Researcher: The target is an acyl carrier protein from Actinomycetes: MDQAFVDTLRPHLRYLTPEQELRPEDRLRDLGLNSMQAIDLVFDLEDNCGVTLPDDQLTDANFETAGSLWAAVESARSASLQDAR

The starting nanobody, numbered sequentially along its chain, is: QGQLVESGGGLVQPGGSLRLSCADAGDIFSIALLAWYRQAPGKERELVARINTSGRTRYADFVKGRFTISRDNAKSTLYLQMNSLKPEDTAMYYCARWSPVNPGSYFDDYWGQGTRVTVSA

The two are predicted to dock like this:
Amino acid sequence: MDQAFVDTLRPHLRYLTPEQELRPEDRLRDLGLNSMQAIDLVFDLEDNCGVTLPDDQLTDANFETAGSLWAAVESARSASLQDAR
Amino acid sequence: QGQLVESGGGLVQPGGSLRLSCADAGDIFSIALLAWYRQAPGKERELVARINTSGRTRYADFVKGRFTISRDNAKSTLYLQMNSLKPEDTAMYYCARWSPVNPGSYFDDYWGQGTRVTVSA
């Protein structure tokens, strides 16, 4: 998981302390990612990582762990959309 | 519960306009990601536009400034204003919501039954 992704994700993980490392197997819900945080995270990924997740990737499975979300982000980075404003 | 009801579809000539509405019986303005999708016959469903709780919007490339997504928080209603319609816009248009409804679900999606838009000469 690259640093830009981790830096974007950490603020939405309210139970992740500064001394805890974020691991790919960590369940995001257990770290405090609720639906409001997930919605904000979707748009923050656009702002900070330049990534727009497709509709078929807005799923519980993709938001289950840090690793599953990272895989969706990697996939979406290869699919450029005209969303620069 | 969580029922989404689309309206405003119809038959229009190329260059015409339609306004789609999506009424939600729930409280959607503070906790839901809202979107319009469309599906033409024989094609995959595709994003048209989405809007978050703070009013930030995202449009598919094919929209090219012709459509505007908006929400009325007081009425719990999502809109899609479609201008300069083209025959390729012909599709079923679906309202969609992502919110946590069940205790075991992290991220649930809900879809309306759709409203038909037909653009033909």

Every structure and binding outcome here is computed rather than measured.

The first mutation is Y106L, in CDR3. The tyrosine rests against target R29, L33, A38, D60 and F63, hydrogen-bonding to the L33 backbone and, through its own backbone, to D60. Any binding penalty?

Modeller: Yes, a predicted penalty, so the starting sequence remains the working design. The variant has no reliable pose. Leucine probably cannot replace both the ring's broad packing and its hydroxyl group.

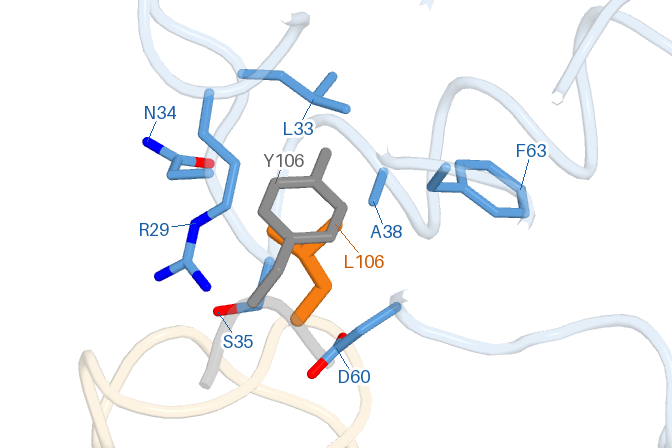
Y106L beside target R29, L33, A38, D60 and F63, with the old side chain gray, the new one orange and target residues blue. Throughout, dashed lines are the polar contacts of just the one model drawn; the text counts only contacts that most of the models share.

Researcher: In CDR2, N52 lies against target F43. Does N52H raise, lower or preserve binding?

Modeller: It preserves predicted binding, and N52 stays. Histidine touches target I39, D40 and F43 and hydrogen-bonds to D40, but these extra contacts bring no evident benefit.

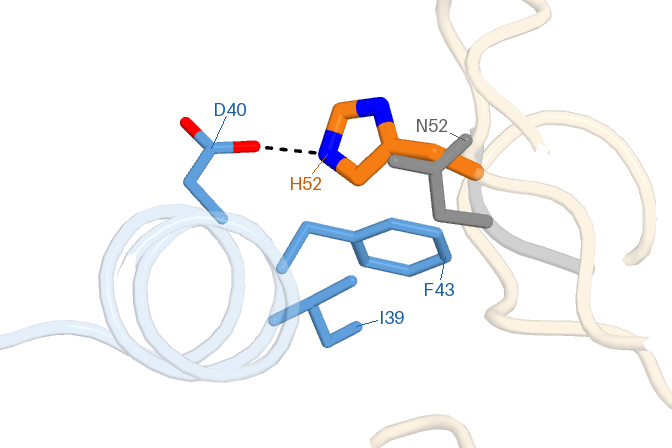
N52H with target I39, D40 and F43.

Researcher: W98 in CDR3 contacts target L58. What would you anticipate from W98E?

Modeller: A decline in predicted binding, with no dependable placement on the target. Glutamate may be a poor neighbour for the target's hydrophobic L58 and acidic D55.

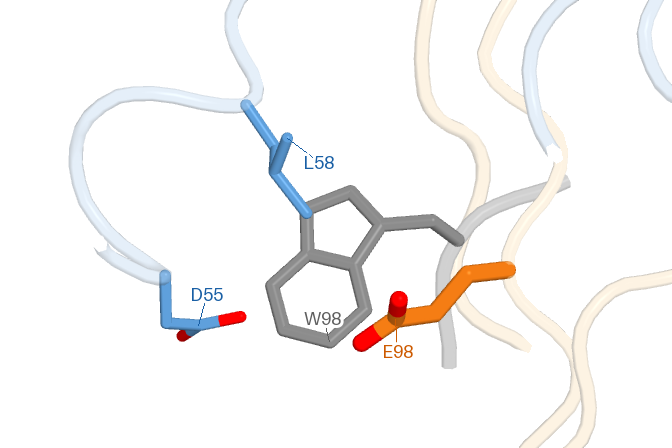
W98E with target D55 and L58.

Researcher: Next come P103Q, Y106W and F107G together in CDR3. P103 grazes target R29, and Y106 has the contacts already described. F107 sits against target A38, L58 and T59, with its backbone bonded to D60. Is this a stronger binder than the working design, or a weaker one?

Modeller: A weaker one, as modelled, and its pose is uncertain. Losing the F107 ring could remove important packing, though no single mutation can be blamed.

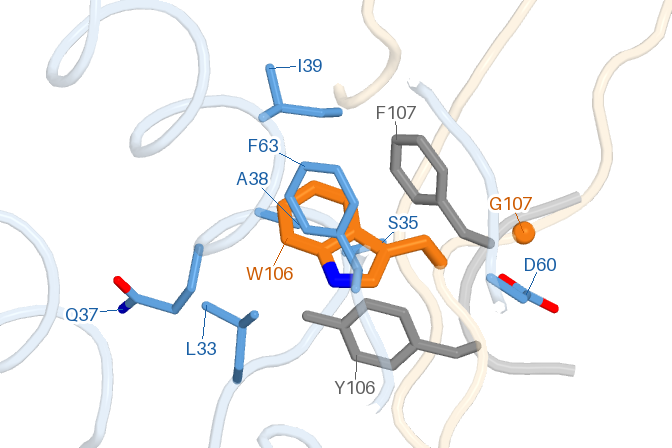
Y106W and F107G laid onto the earlier pose, near target L33, A38, D60 and F63.

Researcher: What would you expect from F107Y alone, which adds a hydroxyl to the ring touching target A38, L58 and T59?

Modeller: Expect weaker binding, likely. No convincing pose emerges, but this largely nonpolar spot may lack the room or a hydrogen-bond partner for the hydroxyl.

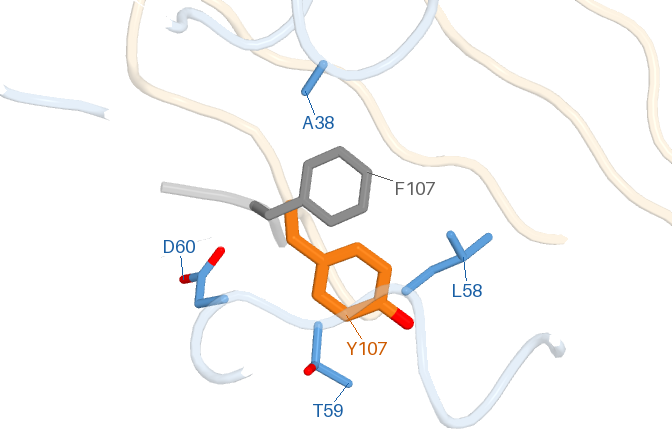
F107Y laid onto the earlier pose, near target A38, L58, T59 and D60.

Researcher: S30 in CDR1 has no regular contact, N52 touches target F43, and P100 in CDR3 touches target S35. Does combining S30Y, N52L and P100Y make the nanobody bind better?

Modeller: No, it is predicted to bind worse, so the starting sequence still stands. Without a trustworthy pose, there are no new contacts to explain why or to separate the mutations.

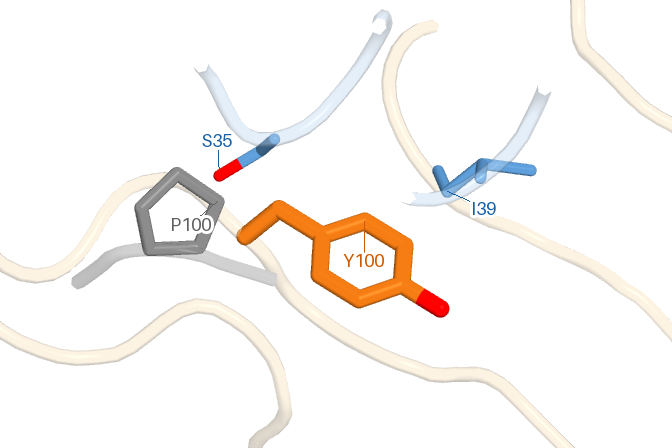
P100Y with target S35 and I39.

Researcher: Now take L34M, R50M and S99G. L34 in CDR1 and S99 in CDR3 lack steady target contacts, while R50 in CDR2 leans on target F43 and hydrogen-bonds to the L53 backbone. Any binding penalty?

Modeller: None; it's a predicted bonus, and all three enter the working design. M50 only brushes target F43 and L58, while M34 and G99 make no consistent contact. The contacts don't explain the gain. A change in loop shape might, but the credit belongs to the set.

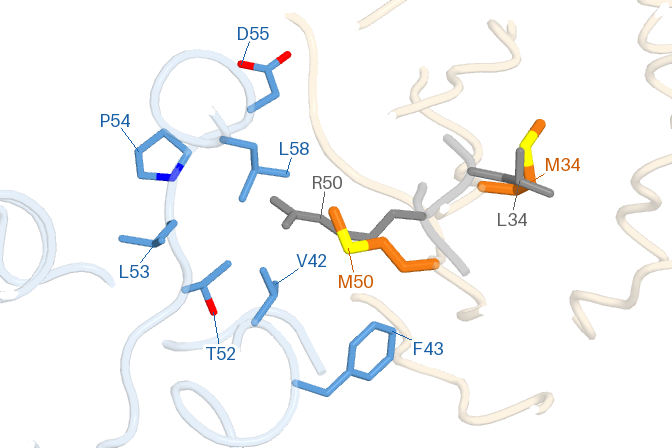
R50M and L34M, with target F43, L53, D55 and L58.

Researcher: R58 in CDR2 touches target F43, E46 and T52, forming a salt bridge with E46 and a hydrogen bond to T52. Does R58N raise, lower or preserve binding?

Modeller: It lowers predicted binding and leaves the pose unresolved. Short, neutral asparagine cannot form that salt bridge, which plausibly accounts for the loss.

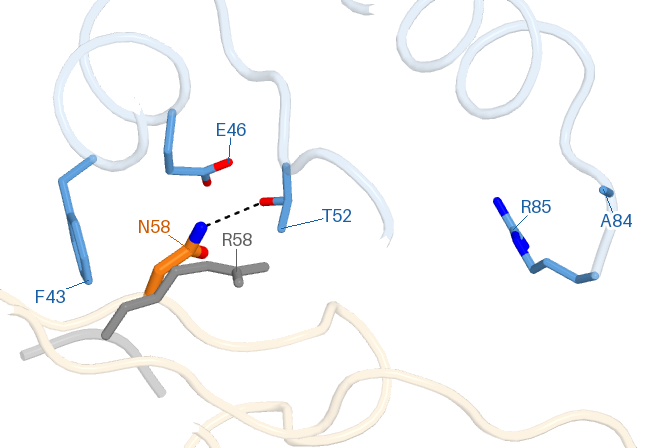
R58N with target F43, E46 and T52.

Researcher: Binder N52 now hydrogen-bonds to target D40 as well as touching F43. What outcome would you anticipate from N52G?

Modeller: A large predicted improvement, so G52 joins the working design. Glycine only skims target I39 and F43, but contacts change elsewhere. Binder I31 meets target M36, binder Y37 hydrogen-bonds to target D55, and binder R58 bonds to the target's L53 backbone. Target D55 loses its salt bridge with binder R45 and its packing with W98, and binder R58 leaves target F43. Glycine's backbone freedom may let CDR2 settle more favorably than asparagine or histidine allows.

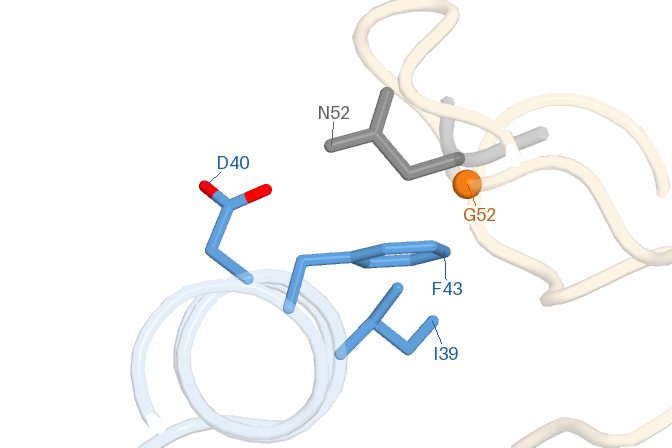
N52G with target I39, D40 and F43.

Researcher: Binder W98 now only grazes target D55 and L58. Which better describes W98F: a stronger binder than the working design, or a weaker one?

Modeller: A stronger binder, by prediction, and F98 is carried forward. It has no steady target contact, but framework L47 now rests on target D55. A smaller ring may let the surfaces fit together while keeping the hydrophobic character that glutamate lacks.

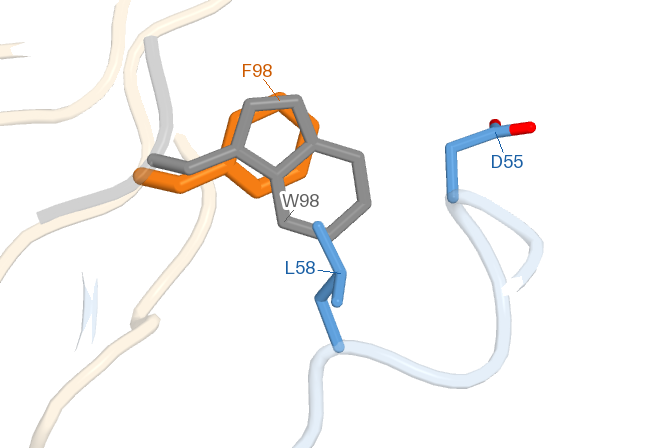
W98F with target D55 and L58.

Researcher: Binder F107 now nestles among target A38, L58, T59 and F63, its backbone still bonded to D60. What would you expect from F107R?

Modeller: Expect much weaker binding. The variant finds no reliable pose, probably because a charged side chain is costly to bury in this hydrophobic patch.

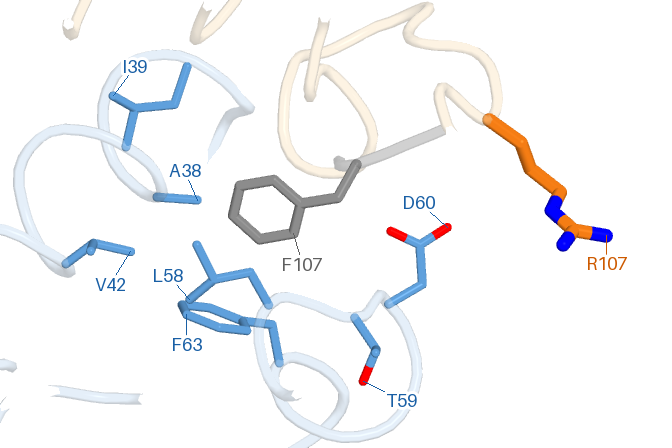
F107R laid onto the earlier pose, near target A38, L58, T59 and F63.

Researcher: Binder R58 pairs with target E46, touches T52 and bonds to the L53 backbone. Does R58Y improve binding?

Modeller: No, computed binding is worse. Tyrosine lies against target F43 and E46 and hydrogen-bonds to T52, and binder M50 and F98 gain packing. However, the salt bridge goes, as do the Y37 hydrogen bond and L47 contact with target D55, and binder R56's bond to the target F43 backbone. As with asparagine, the missing positive charge is a likely cause.

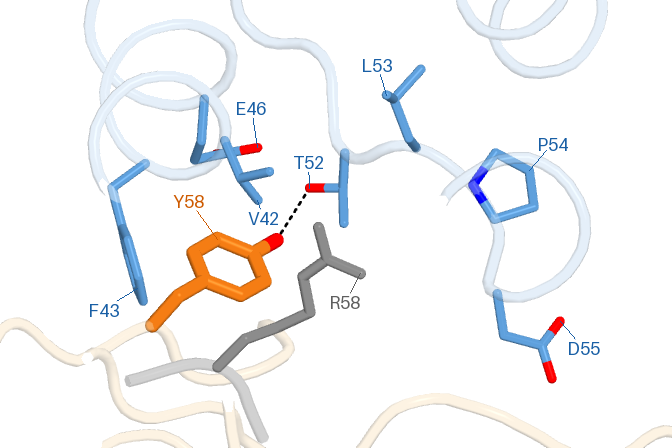
R58Y with target F43, E46, T52 and L53.

Researcher: I51 in CDR2 makes no consistent contact with the target. Any penalty from I51V?

Modeller: None predicted, and no bonus either, so I51 stays. Valine just brushes target F43, binder M50 gains packing there, and binder S54 hydrogen-bonds to target D40. This peripheral side chain seems to tolerate trimming.

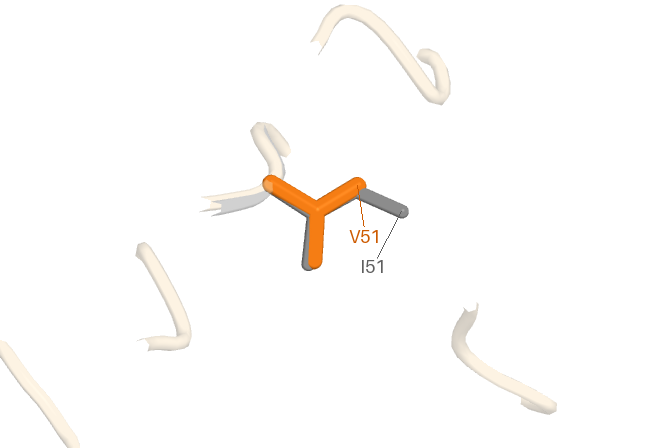
I51V, with no target residue close enough to be drawn.

Researcher: Binder M50 now sits against target D55 and L58. Does the reversion M50R raise, lower or preserve binding?

Modeller: It preserves modelled binding, and M50 stays. Arginine regains target F43 and the L53 backbone, and binder R45, R58 and F98 add contacts. These may offset the same Y37, L47 and R56 losses seen with R58Y. The result also cautions against crediting R50M alone for the earlier gain.

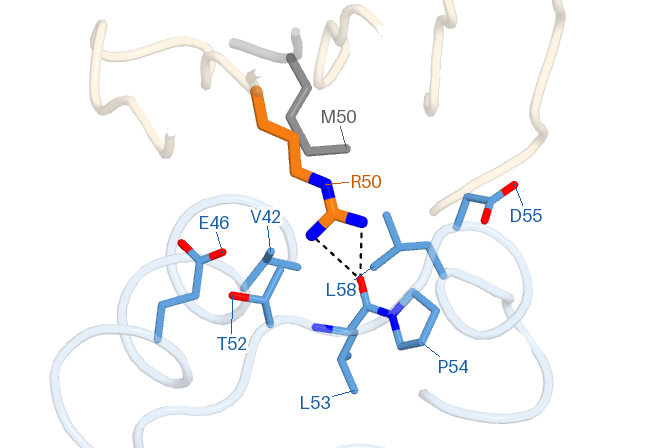
M50R with target L53, D55 and L58.

Researcher: T53 in CDR2 touches target M36. What would you anticipate from T53V?

Modeller: Essentially no predicted change, so T53 remains. Valine has a similar shape and also touches M36, suggesting that the threonine hydroxyl contributes little.

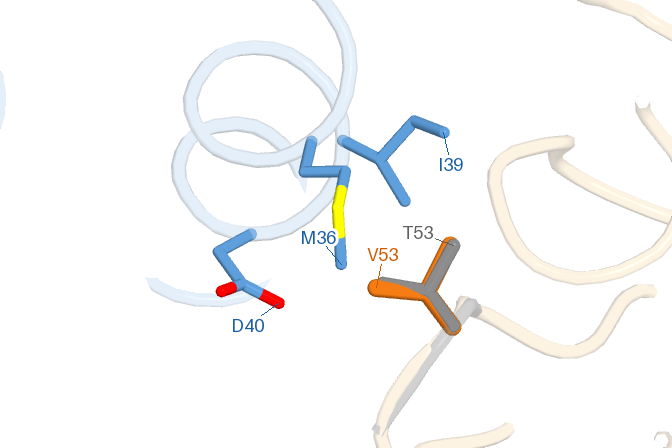
T53V with target M36, I39 and D40.

Researcher: R56 in CDR2 lies along target F43, bonds to its backbone and forms salt bridges with D44 and D47. Is the R56L variant stronger or weaker?

Modeller: Far weaker in the predictions, with no credible pose. Leucine offers neither charge nor side-chain hydrogen bonds, which this acidic stretch of helix appears to need.

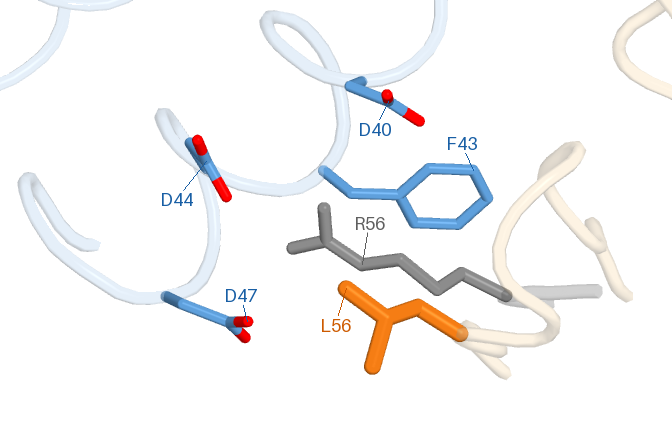
R56L with target D40, F43, D44 and D47.

Researcher: What would you expect from F107M, replacing the ring that meets target A38, L58, T59 and F63?

Modeller: Expect much weaker binding. Methionine keeps those neighbours and the backbone bonding to target D60, and adds I39. Binder M50 and R58 gain packing, while the Y37, L47 and R56 losses recur. Those losses are tolerated with M50R, so the contacts alone don't explain this drop. A flexible chain may fill the site less well than a rigid, flat ring.

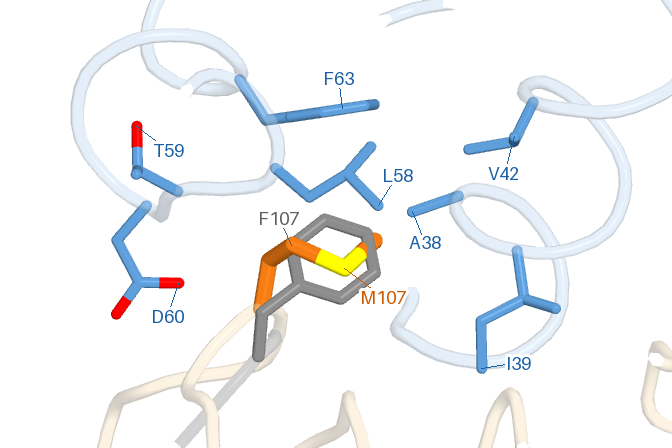
F107M with target A38, I39, L58, T59, D60 and F63.

Researcher: Binder Y106 now contacts target R29, L33, N34, S35, A38 and F63, retaining its hydrogen bonds to L33 and D60. Does Y106R bind better?

Modeller: No, it is predicted to bind far worse. The pose shifts and arginine holds no steady contact. Binder P100, G104 and F107 lose their respective contacts with target S35, R29 and A38. Together with Y106L, this suggests that tyrosine anchors the loop.

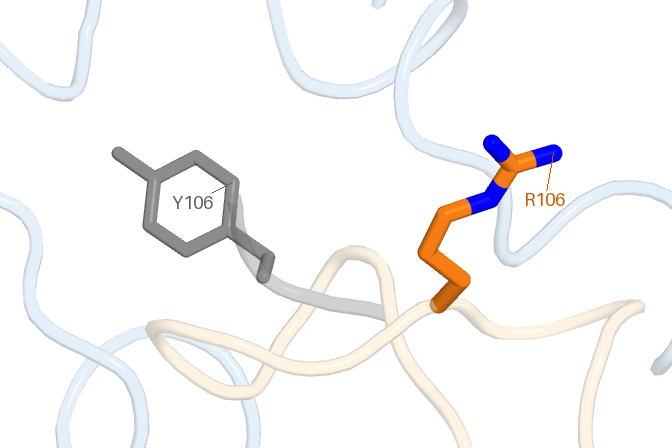
Y106R with the old binder laid onto the new pose and no target residue close enough to be drawn.

Researcher: Any binding penalty from M50Y, replacing the methionine against target D55 and L58?

Modeller: Yes, a predicted penalty. Tyrosine instead meets target V42 and F43 and hydrogen-bonds to E46. The surrounding contacts change just as with M50R, so they don't explain the difference. Perhaps this position accommodates flexible chains more easily than a bulky ring.

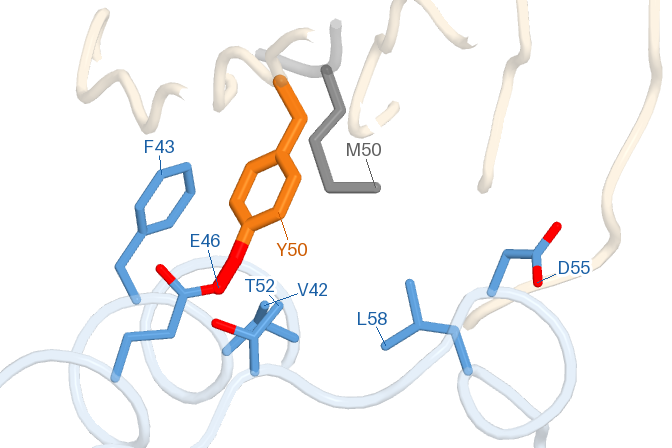
M50Y with target V42, F43, E46, D55 and L58.

Researcher: Which design ranks best overall?

Modeller: The one carrying L34M, R50M, N52G, W98F and S99G, which has a confidently modelled interface and far better predicted binding than the start: QGQLVESGGGLVQPGGSLRLSCADAGDIFSIALMAWYRQAPGKERELVAMIGTSGRTRYADFVKGRFTISRDNAKSTLYLQMNSLKPEDTAMYYCARFGPVNPGSYFDDYWGQGTRVTVSA

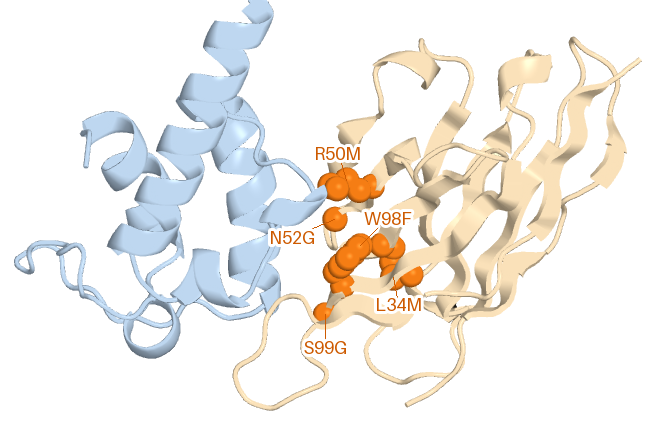
The final complex, with the target pale blue, the binder pale orange and side chains that differ from the start as orange spheres.

Researcher: What does this target want from a binder?

Modeller: The predictions favor an aromatic pair in CDR3: Y106 to pack and hydrogen-bond around target L33, and F107 to cover target A38, L58, T59 and F63. In CDR2 they favor long, positive side chains, with R56 facing target D44 and D47 and R58 facing E46. Binder L33 adds hydrophobic contact with target I39 and F43, while framework Y37 and L47 meet target D55.

Around these anchors, they favor glycine at binder position 52 and phenylalanine at 98, and tolerate methionine or arginine at 50 and valine at 51 or 53. They argue against replacing the aromatic pair or either anchoring arginine, and against glutamate at 98 or tyrosine at 50. Added contacts alone are a poor guide, since a smaller side chain beside the anchors can give the better predicted fit.